A histidine in a proline-rich loop marks this site on the aminoacrylate peracid reductase RutC from Actinomycetes. The site also takes in a helix bearing both hydrophobic and charged side chains, and a short polar loop. All structures and binding outcomes here are computed, and none has been measured.

Target sequence: MTIQKVNPDTIAPPHGHAQVIVATGSKHVYISGQIAIDVDEKLLGEGDYETQGYHTVKNAYAAIAASGATPKDVVRVMVYVVDPTQEHLEKLYVGLAKATSEAGGSTTAMTLIGVVGLSTPGALVEADMTAIID

Starting minibinder, 90 residues: SKDKGVSEFALKVLVIALVFFKSEEDREYHRQILAKNASEENLKKLKELFEEFAKKEASRIEDEKEREEYLKNKKEVLEEALKFIKELAQ

Structure prediction before any mutation:
Amino acid sequence: MTIQKVNPDTIAPPHGHAQVIVATGSKHVYISGQIAIDVDEKLLGEGDYETQGYHTVKNAYAAIAASGATPKDVVRVMVYVVDPTQEHLEKLYVGLAKATSEAGGSTTAMTLIGVVGLSTPGALVEADMTAIID
Amino acid sequence: SKDKGVSEFALKVLVIALVFFKSEEDREYHRQILAKNASEENLKKLKELFEEFAKKEASRIEDEKEREEYLKNKKEVLEEALKFIKELAQ
């Protein structure tokens, strides 16, 4: 299993992510989107983009761990955010980075998309991940 | 020659990455991106944003010795990044 970060000169440079990840491995791990809820489905950090970003990533890593993958095996993150003003995104990125750093995760390919709403009332952030392992 | 159009928001995201990613591999990755793409004006603004952000994050640390160590560490991260970038710009 290998992971390579590639940023070609033919497109804009990345800012905090990798433009391309090239990975090899025999197993492809896909998780369902996670939001900032605990095991009792209680929302964590109502109205708080940093707290919701943090717990969303922690839940996503917990889901990834069911496959035997670690945070370093994650190659792609998809992030869905309600009302993505620059102020909200700055707080969100802090939460994402804190959880990633604490878990020992690394830079990945990332797509972040603003959405009108998420299926759970009060959820501001949802994320899914893809990991590659042997 | 590199594009001078790195937005303030993109610089803030890069600052967050530099502050939080602790592995030397990740820090080196982000430093090389900056060296290749940032203008002198971008780097001046990045320094300002980094210092402001690190001070804000440090204020959330209640223990004074831990807070001082945090700021020292982040100052070293910033200085290494700026030195590396300056050397590549030559």

Binder helix 1 lies against target H15 and the target helix from Q86 to S101. Binder helix 2 meets the target loops around P14 and T107, while helix 3 reaches target E50, V94 and K98. Each design edits the running best, initially the starting binder.

Under A17S+I33F+R60D, predicted affinity for the target goes down. Binder S17 only grazes target G16, as alanine does, and F33 extends its packing from target P14 to P13. Binder D60 loses arginine's salt bridge to target E50, and hydrogen bonding to target T107 thins. No single edit can be blamed.

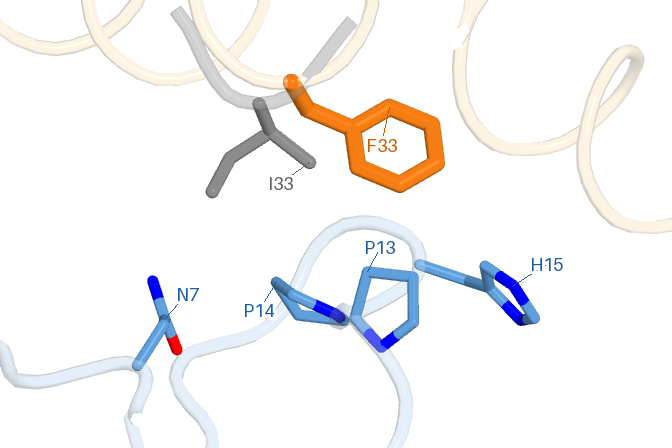
I33F beside target N7, P13, P14 and H15, with the old side chain gray, the new one orange and target residues blue. In every panel, a dashed line is a polar contact in that particular model; the description keeps to bonds found in a majority of the models.

F9W+F20W is predicted to be unfavorable. Both rings in binder helix 1 grow, yet they cover less of the target helix: position 9 loses target Q86 and position 20 loses target V94. The salt bridge from binder E57 to target K98 also disappears.

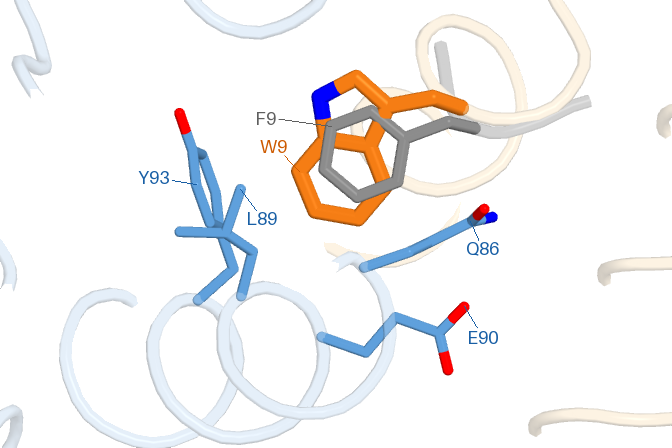
F9W beside target Q86, L89, E90 and Y93.

For the K12M+F20W+D26E variant, computed binding strength shrinks sharply. In the running best, binder K12 pairs with target E90, F20 rests on the target helix, and D26 hydrogen bonds to target S106 and T107. The variant cannot be placed reliably, so which change matters is unknown.

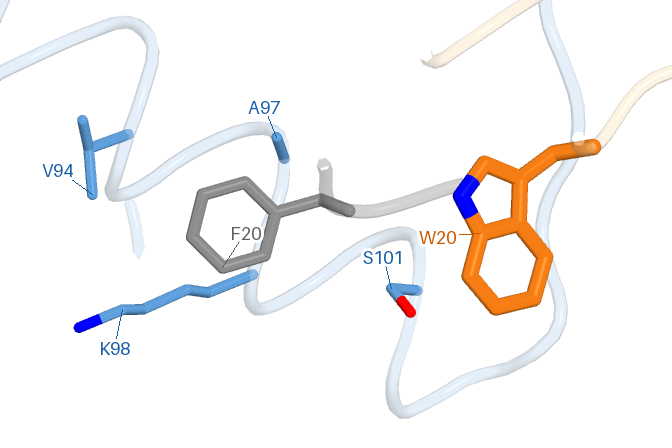
F20W overlaid on the earlier design's pose, with target V94, A97, K98 and S101.

The I16V+R60A variant shows essentially unchanged predicted binding and, like any tie, is not carried forward. The shorter V16 keeps target V94 but no longer reaches Y93, and binder A60 gives up the salt bridge to target E50. Both lost contacts appear dispensable.

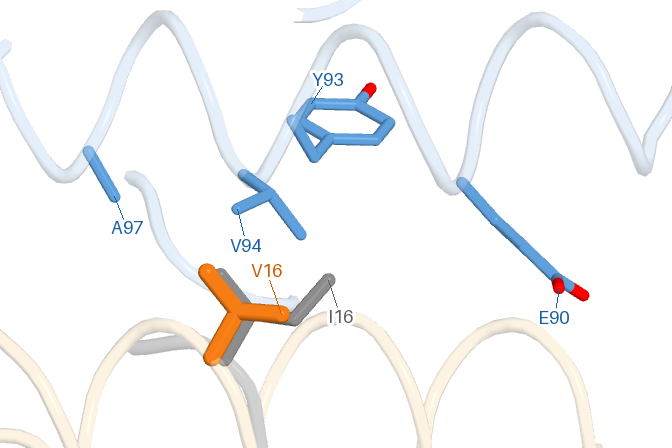
I16V beside target E90, Y93, V94 and A97.

Once H30Q+R60D is made, the binder is expected to grip the target more loosely than the running best does. Binder H30 packs against target G16 and hydrogen bonds to T107, whereas glutamine only brushes them, and binder D26 loses its bonds to T107 too. Since alanine is tolerated at binder position 60, the cost may lie in this polar network or in placing an acid near target E50.

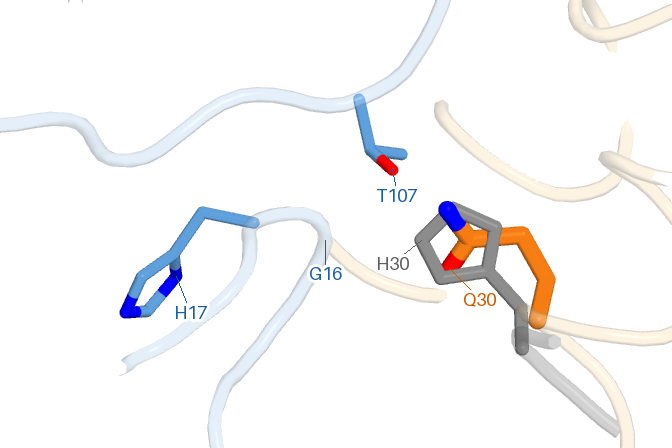
H30Q beside target G16, H17 and T107.

Modelled binding after E25I+K36G is far worse than that of the running best. Beforehand, binder E25 scarcely meets target K5, and K36 forms a salt bridge with target D9. Glycine removes that charge and may destabilize binder helix 2, but no trustworthy pose is available to check this.

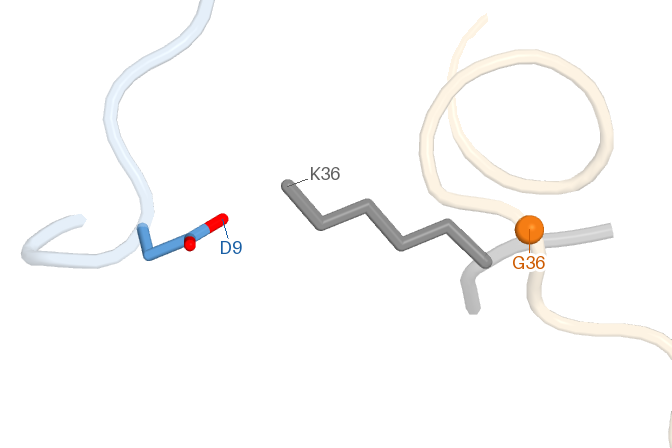
K36G overlaid on the earlier design's pose, with target D9.

Under F9K, predicted affinity holds steady. Phenylalanine spans target Q86, L89, E90 and Y93, while lysine retains only Q86, and binder V6 slips off target H15. The ring's broad contact evidently does not make it essential.

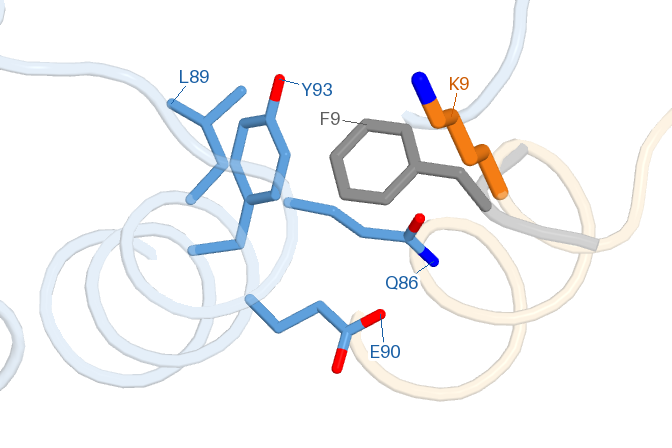
F9K beside target Q86, L89, E90 and Y93.

K12L has no clear effect on computed binding. Leucine in binder helix 1 still leans on target E90 but cannot form lysine's salt bridge. That charge pair seems to add little, as is common where water competes for both partners.

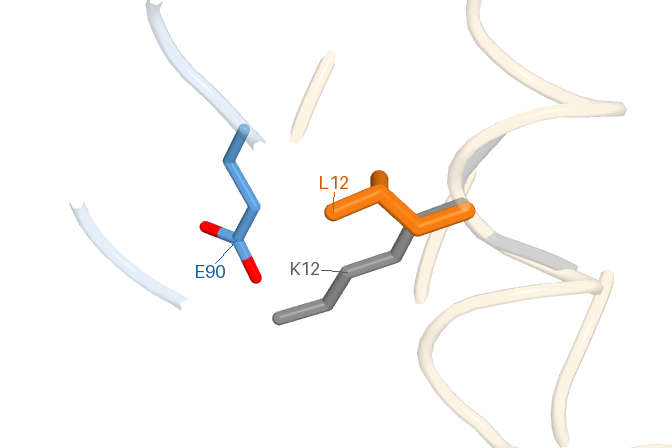
K12L beside target E90.

For the K36Y+F53L variant, predicted binding strength persists. Binder Y36 trades the salt bridge with target D9 for a glancing contact with P13, and L53 in helix 3 largely withdraws from target V94. A new salt bridge between binder D26 and target K5 may offset these losses.

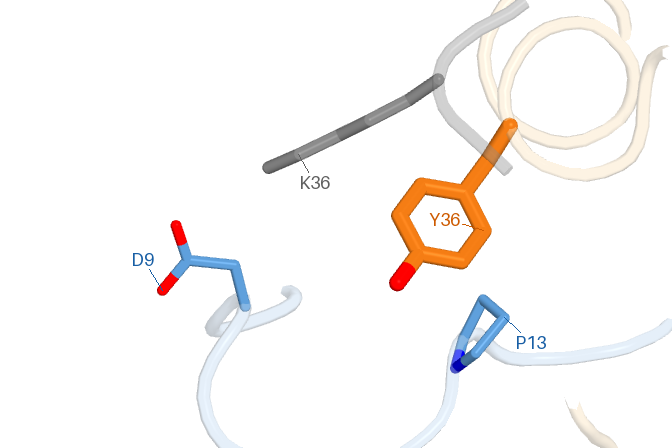
K36Y beside target D9 and P13.

The F9L+I33M variant shows reduced binding in the prediction. Binder L9 keeps only target L89, while M33 holds target P14 and adds N7. Because lysine at position 9 sheds similar packing without penalty, the lost hydrogen bonds from binder D26 to target T107 are a likelier cause.

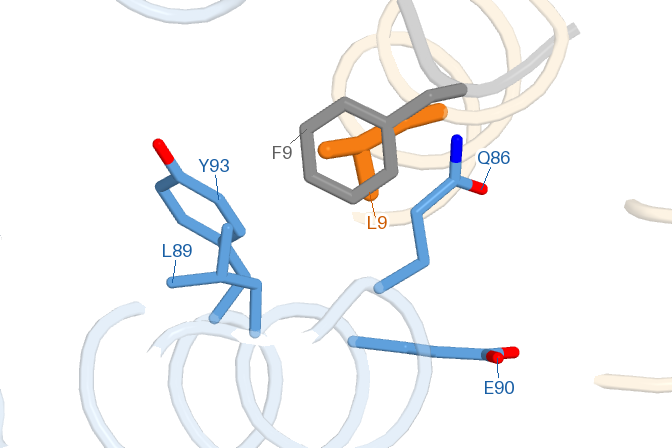
F9L beside target Q86, L89, E90 and Y93.

With F9Q+F21W, the binder is expected to grip the target about as tightly as the running best does. Binder Q9 retains only target Q86, much like lysine. In the loop after helix 1, W21 meets the same target residues as phenylalanine, T100 and S106, so its extra bulk finds no new partner.

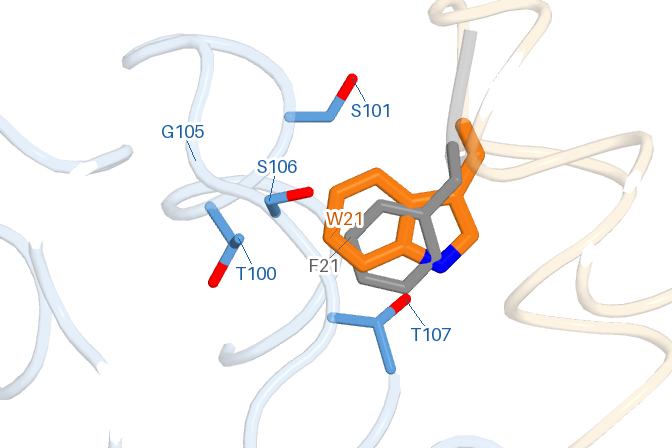
F21W beside target T100, S101, G105, S106 and T107.

Modelled binding after L14V is on par with that of the running best. The smaller side chain in helix 1 still sits against target H15, which may be all this position requires. Small packing shifts around target E90 and P13 have no evident net effect.

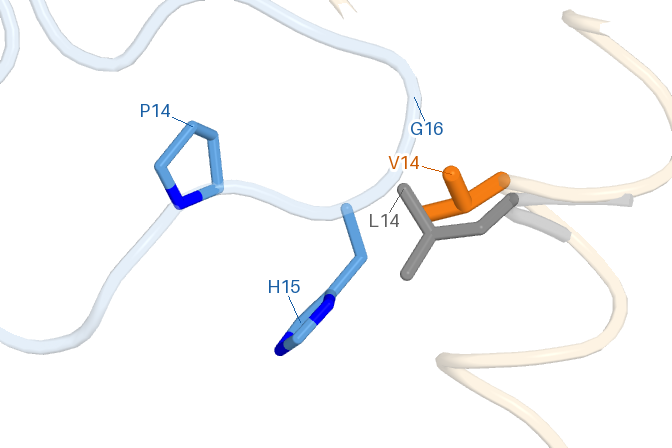
L14V beside target P14, H15 and G16.

Under A10V+K36Y, computed affinity stays level. Binder V10 keeps alanine's contact with target H15, and Y36 settles on target P13 instead of pairing with D9. Binder D26 loses its bond to the target T107 backbone, so neither that bond nor the D9 salt bridge appears necessary.

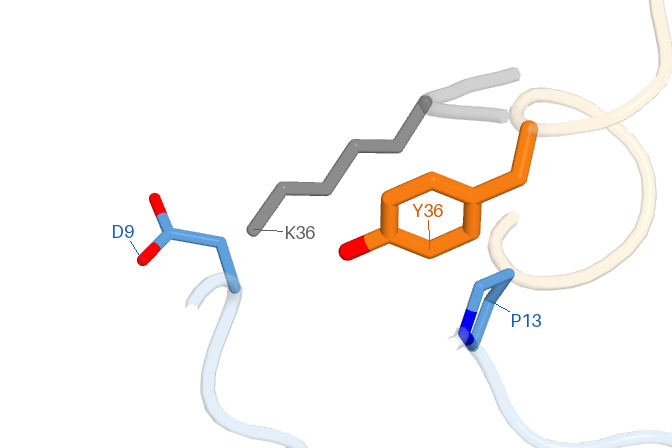
K36Y beside target D9 and P13.

N37Y+K86R is predicted to be favorable and becomes the running best. Asparagine in binder helix 2 merely rests on target P13, whereas tyrosine packs against P13 and H15 and hydrogen bonds to both H15 and the P13 backbone. An aromatic ring with a hydroxyl suits proline and histidine surfaces. Position 86 in helix 4 makes no lasting target contact, so Y37 is the likely contributor, though it is not tested alone.

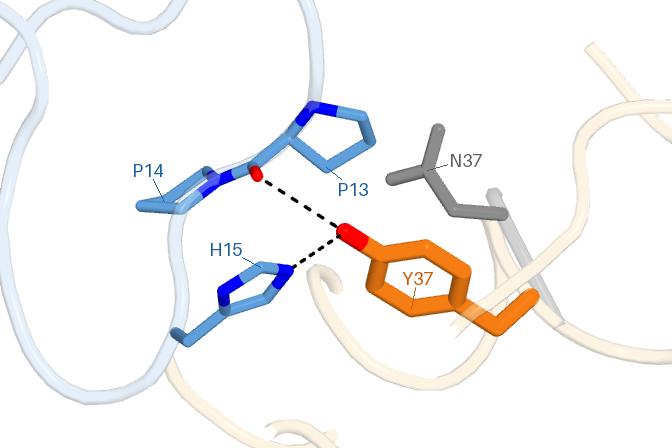
N37Y beside target P13, P14 and H15.

For the F9H variant, predicted binding strength shrinks. Histidine gains a hydrogen bond to target Q86 but leaves L89 and E90. Elsewhere, binder H30 loses its bond to target T107, and Y37 its packing against target H15. Lysine and glutamine give up more local packing at no cost in the earlier background, so the contacts at position 9 do not explain this result.

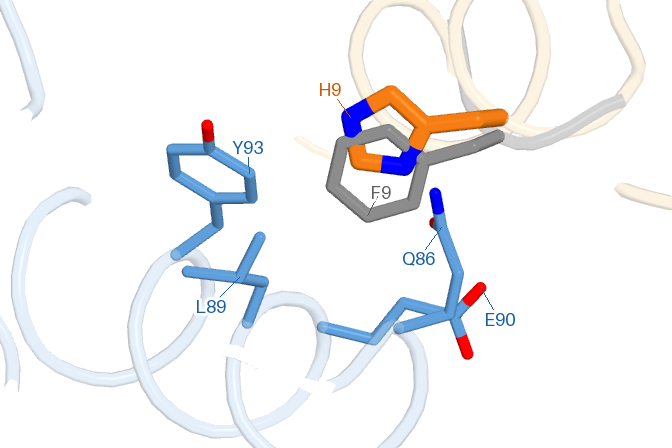
F9H beside target Q86, L89, E90 and Y93.

The F53Y variant shows improved predicted binding and is carried forward. Phenylalanine in binder helix 3 lies on target V94, while tyrosine instead packs against target E90 and hydrogen bonds to it. This single edit adds only a hydroxyl, a good donor for a carboxylate. The new bond plausibly outweighs losses elsewhere, including the one between binder H30 and target T107.

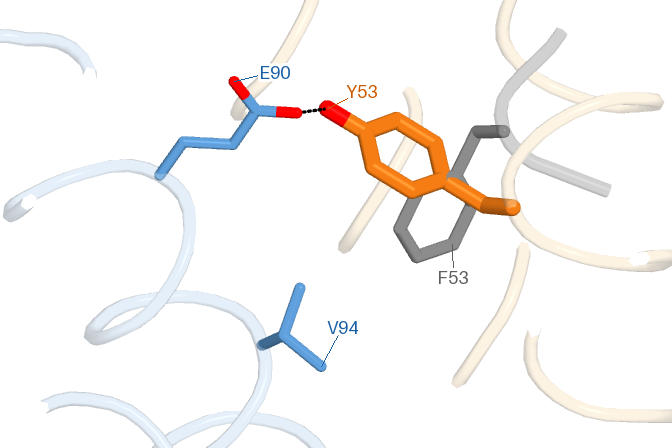
F53Y beside target E90 and V94.

Once V6I+F21M+E52K is made, the binder is expected to grip the target more tightly, and this design becomes the running best. Flexible M21 keeps target T100 and S106 and adds A97 and S101. Binder K52 replaces an unengaged acid and forms a salt bridge with target E90, while position 6 still only skims target H15. Binder K22 gains a backbone hydrogen bond to target S101, and H30 regains target T107. Positions 21 and 52 both look useful, but their shares cannot be separated.

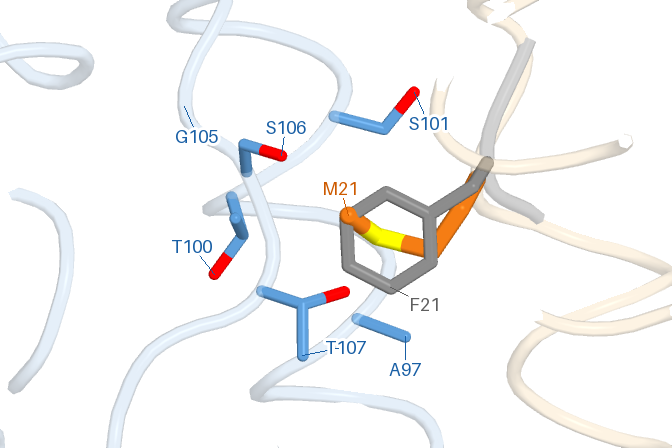
F21M beside target A97, T100, S101 and S106.

Modelled binding after L14I+I16F is far worse than that of the running best. Binder I14 keeps target H15, and F16 adds target E90 to its contacts with Y93 and V94. However, binder M21 loses target A97 and T100, and K22 loses its bond to target S101. The bulkier ring may shift helix 1 and unseat the following loop, although I14 could contribute.

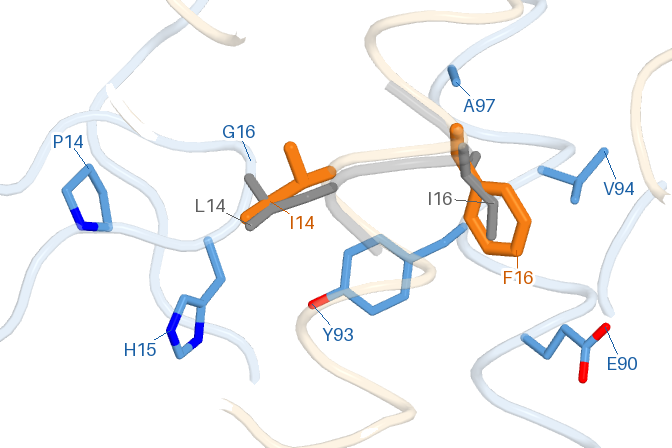
I16F and L14I with target P14, H15, E90, Y93 and V94.

The best design overall carries V6I+F21M+N37Y+E52K+F53Y+K86R. It is predicted to bind far better than the start, with a confidently modelled interface.

Final sequence: SKDKGISEFALKVLVIALVFMKSEEDREYHRQILAKYASEENLKKLKELFEKYAKKEASRIEDEKEREEYLKNKKEVLEEALKFIRELAQ

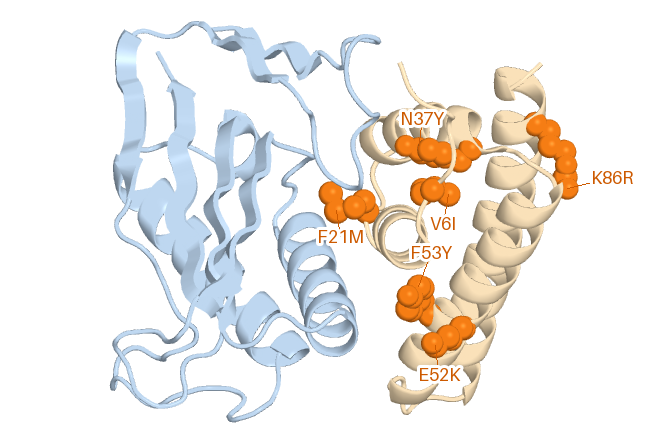
The whole final complex, with the target pale blue, the binder pale orange and side chains that differ from the start as orange spheres.

The predictions favor a hydrophobic face on binder helix 1, with A10 and L14 on target H15, and V13, I16 and F20 along the target helix from Y93 to K98. Around it they favor tyrosine at binder position 37 for target P13 and H15, and tyrosine at 53 for target E90, the only gain isolated by a single edit. Lysine at binder position 52 and flexible methionine at 21 are favored as part of a combination. Binder D26 and H30 appear worth keeping as polar partners for target S106 and T107, while Y29 makes broad contacts but is untested.

The predictions tolerate losing the salt bridges of binder positions 12, 36 and 60, and accept lysine or glutamine at 9, though histidine there is disfavored. On the weaker evidence of combined edits, they argue against larger side chains at binder positions 16, 20 and 33, glutamate at 26, glycine at 36 and aspartate at 60.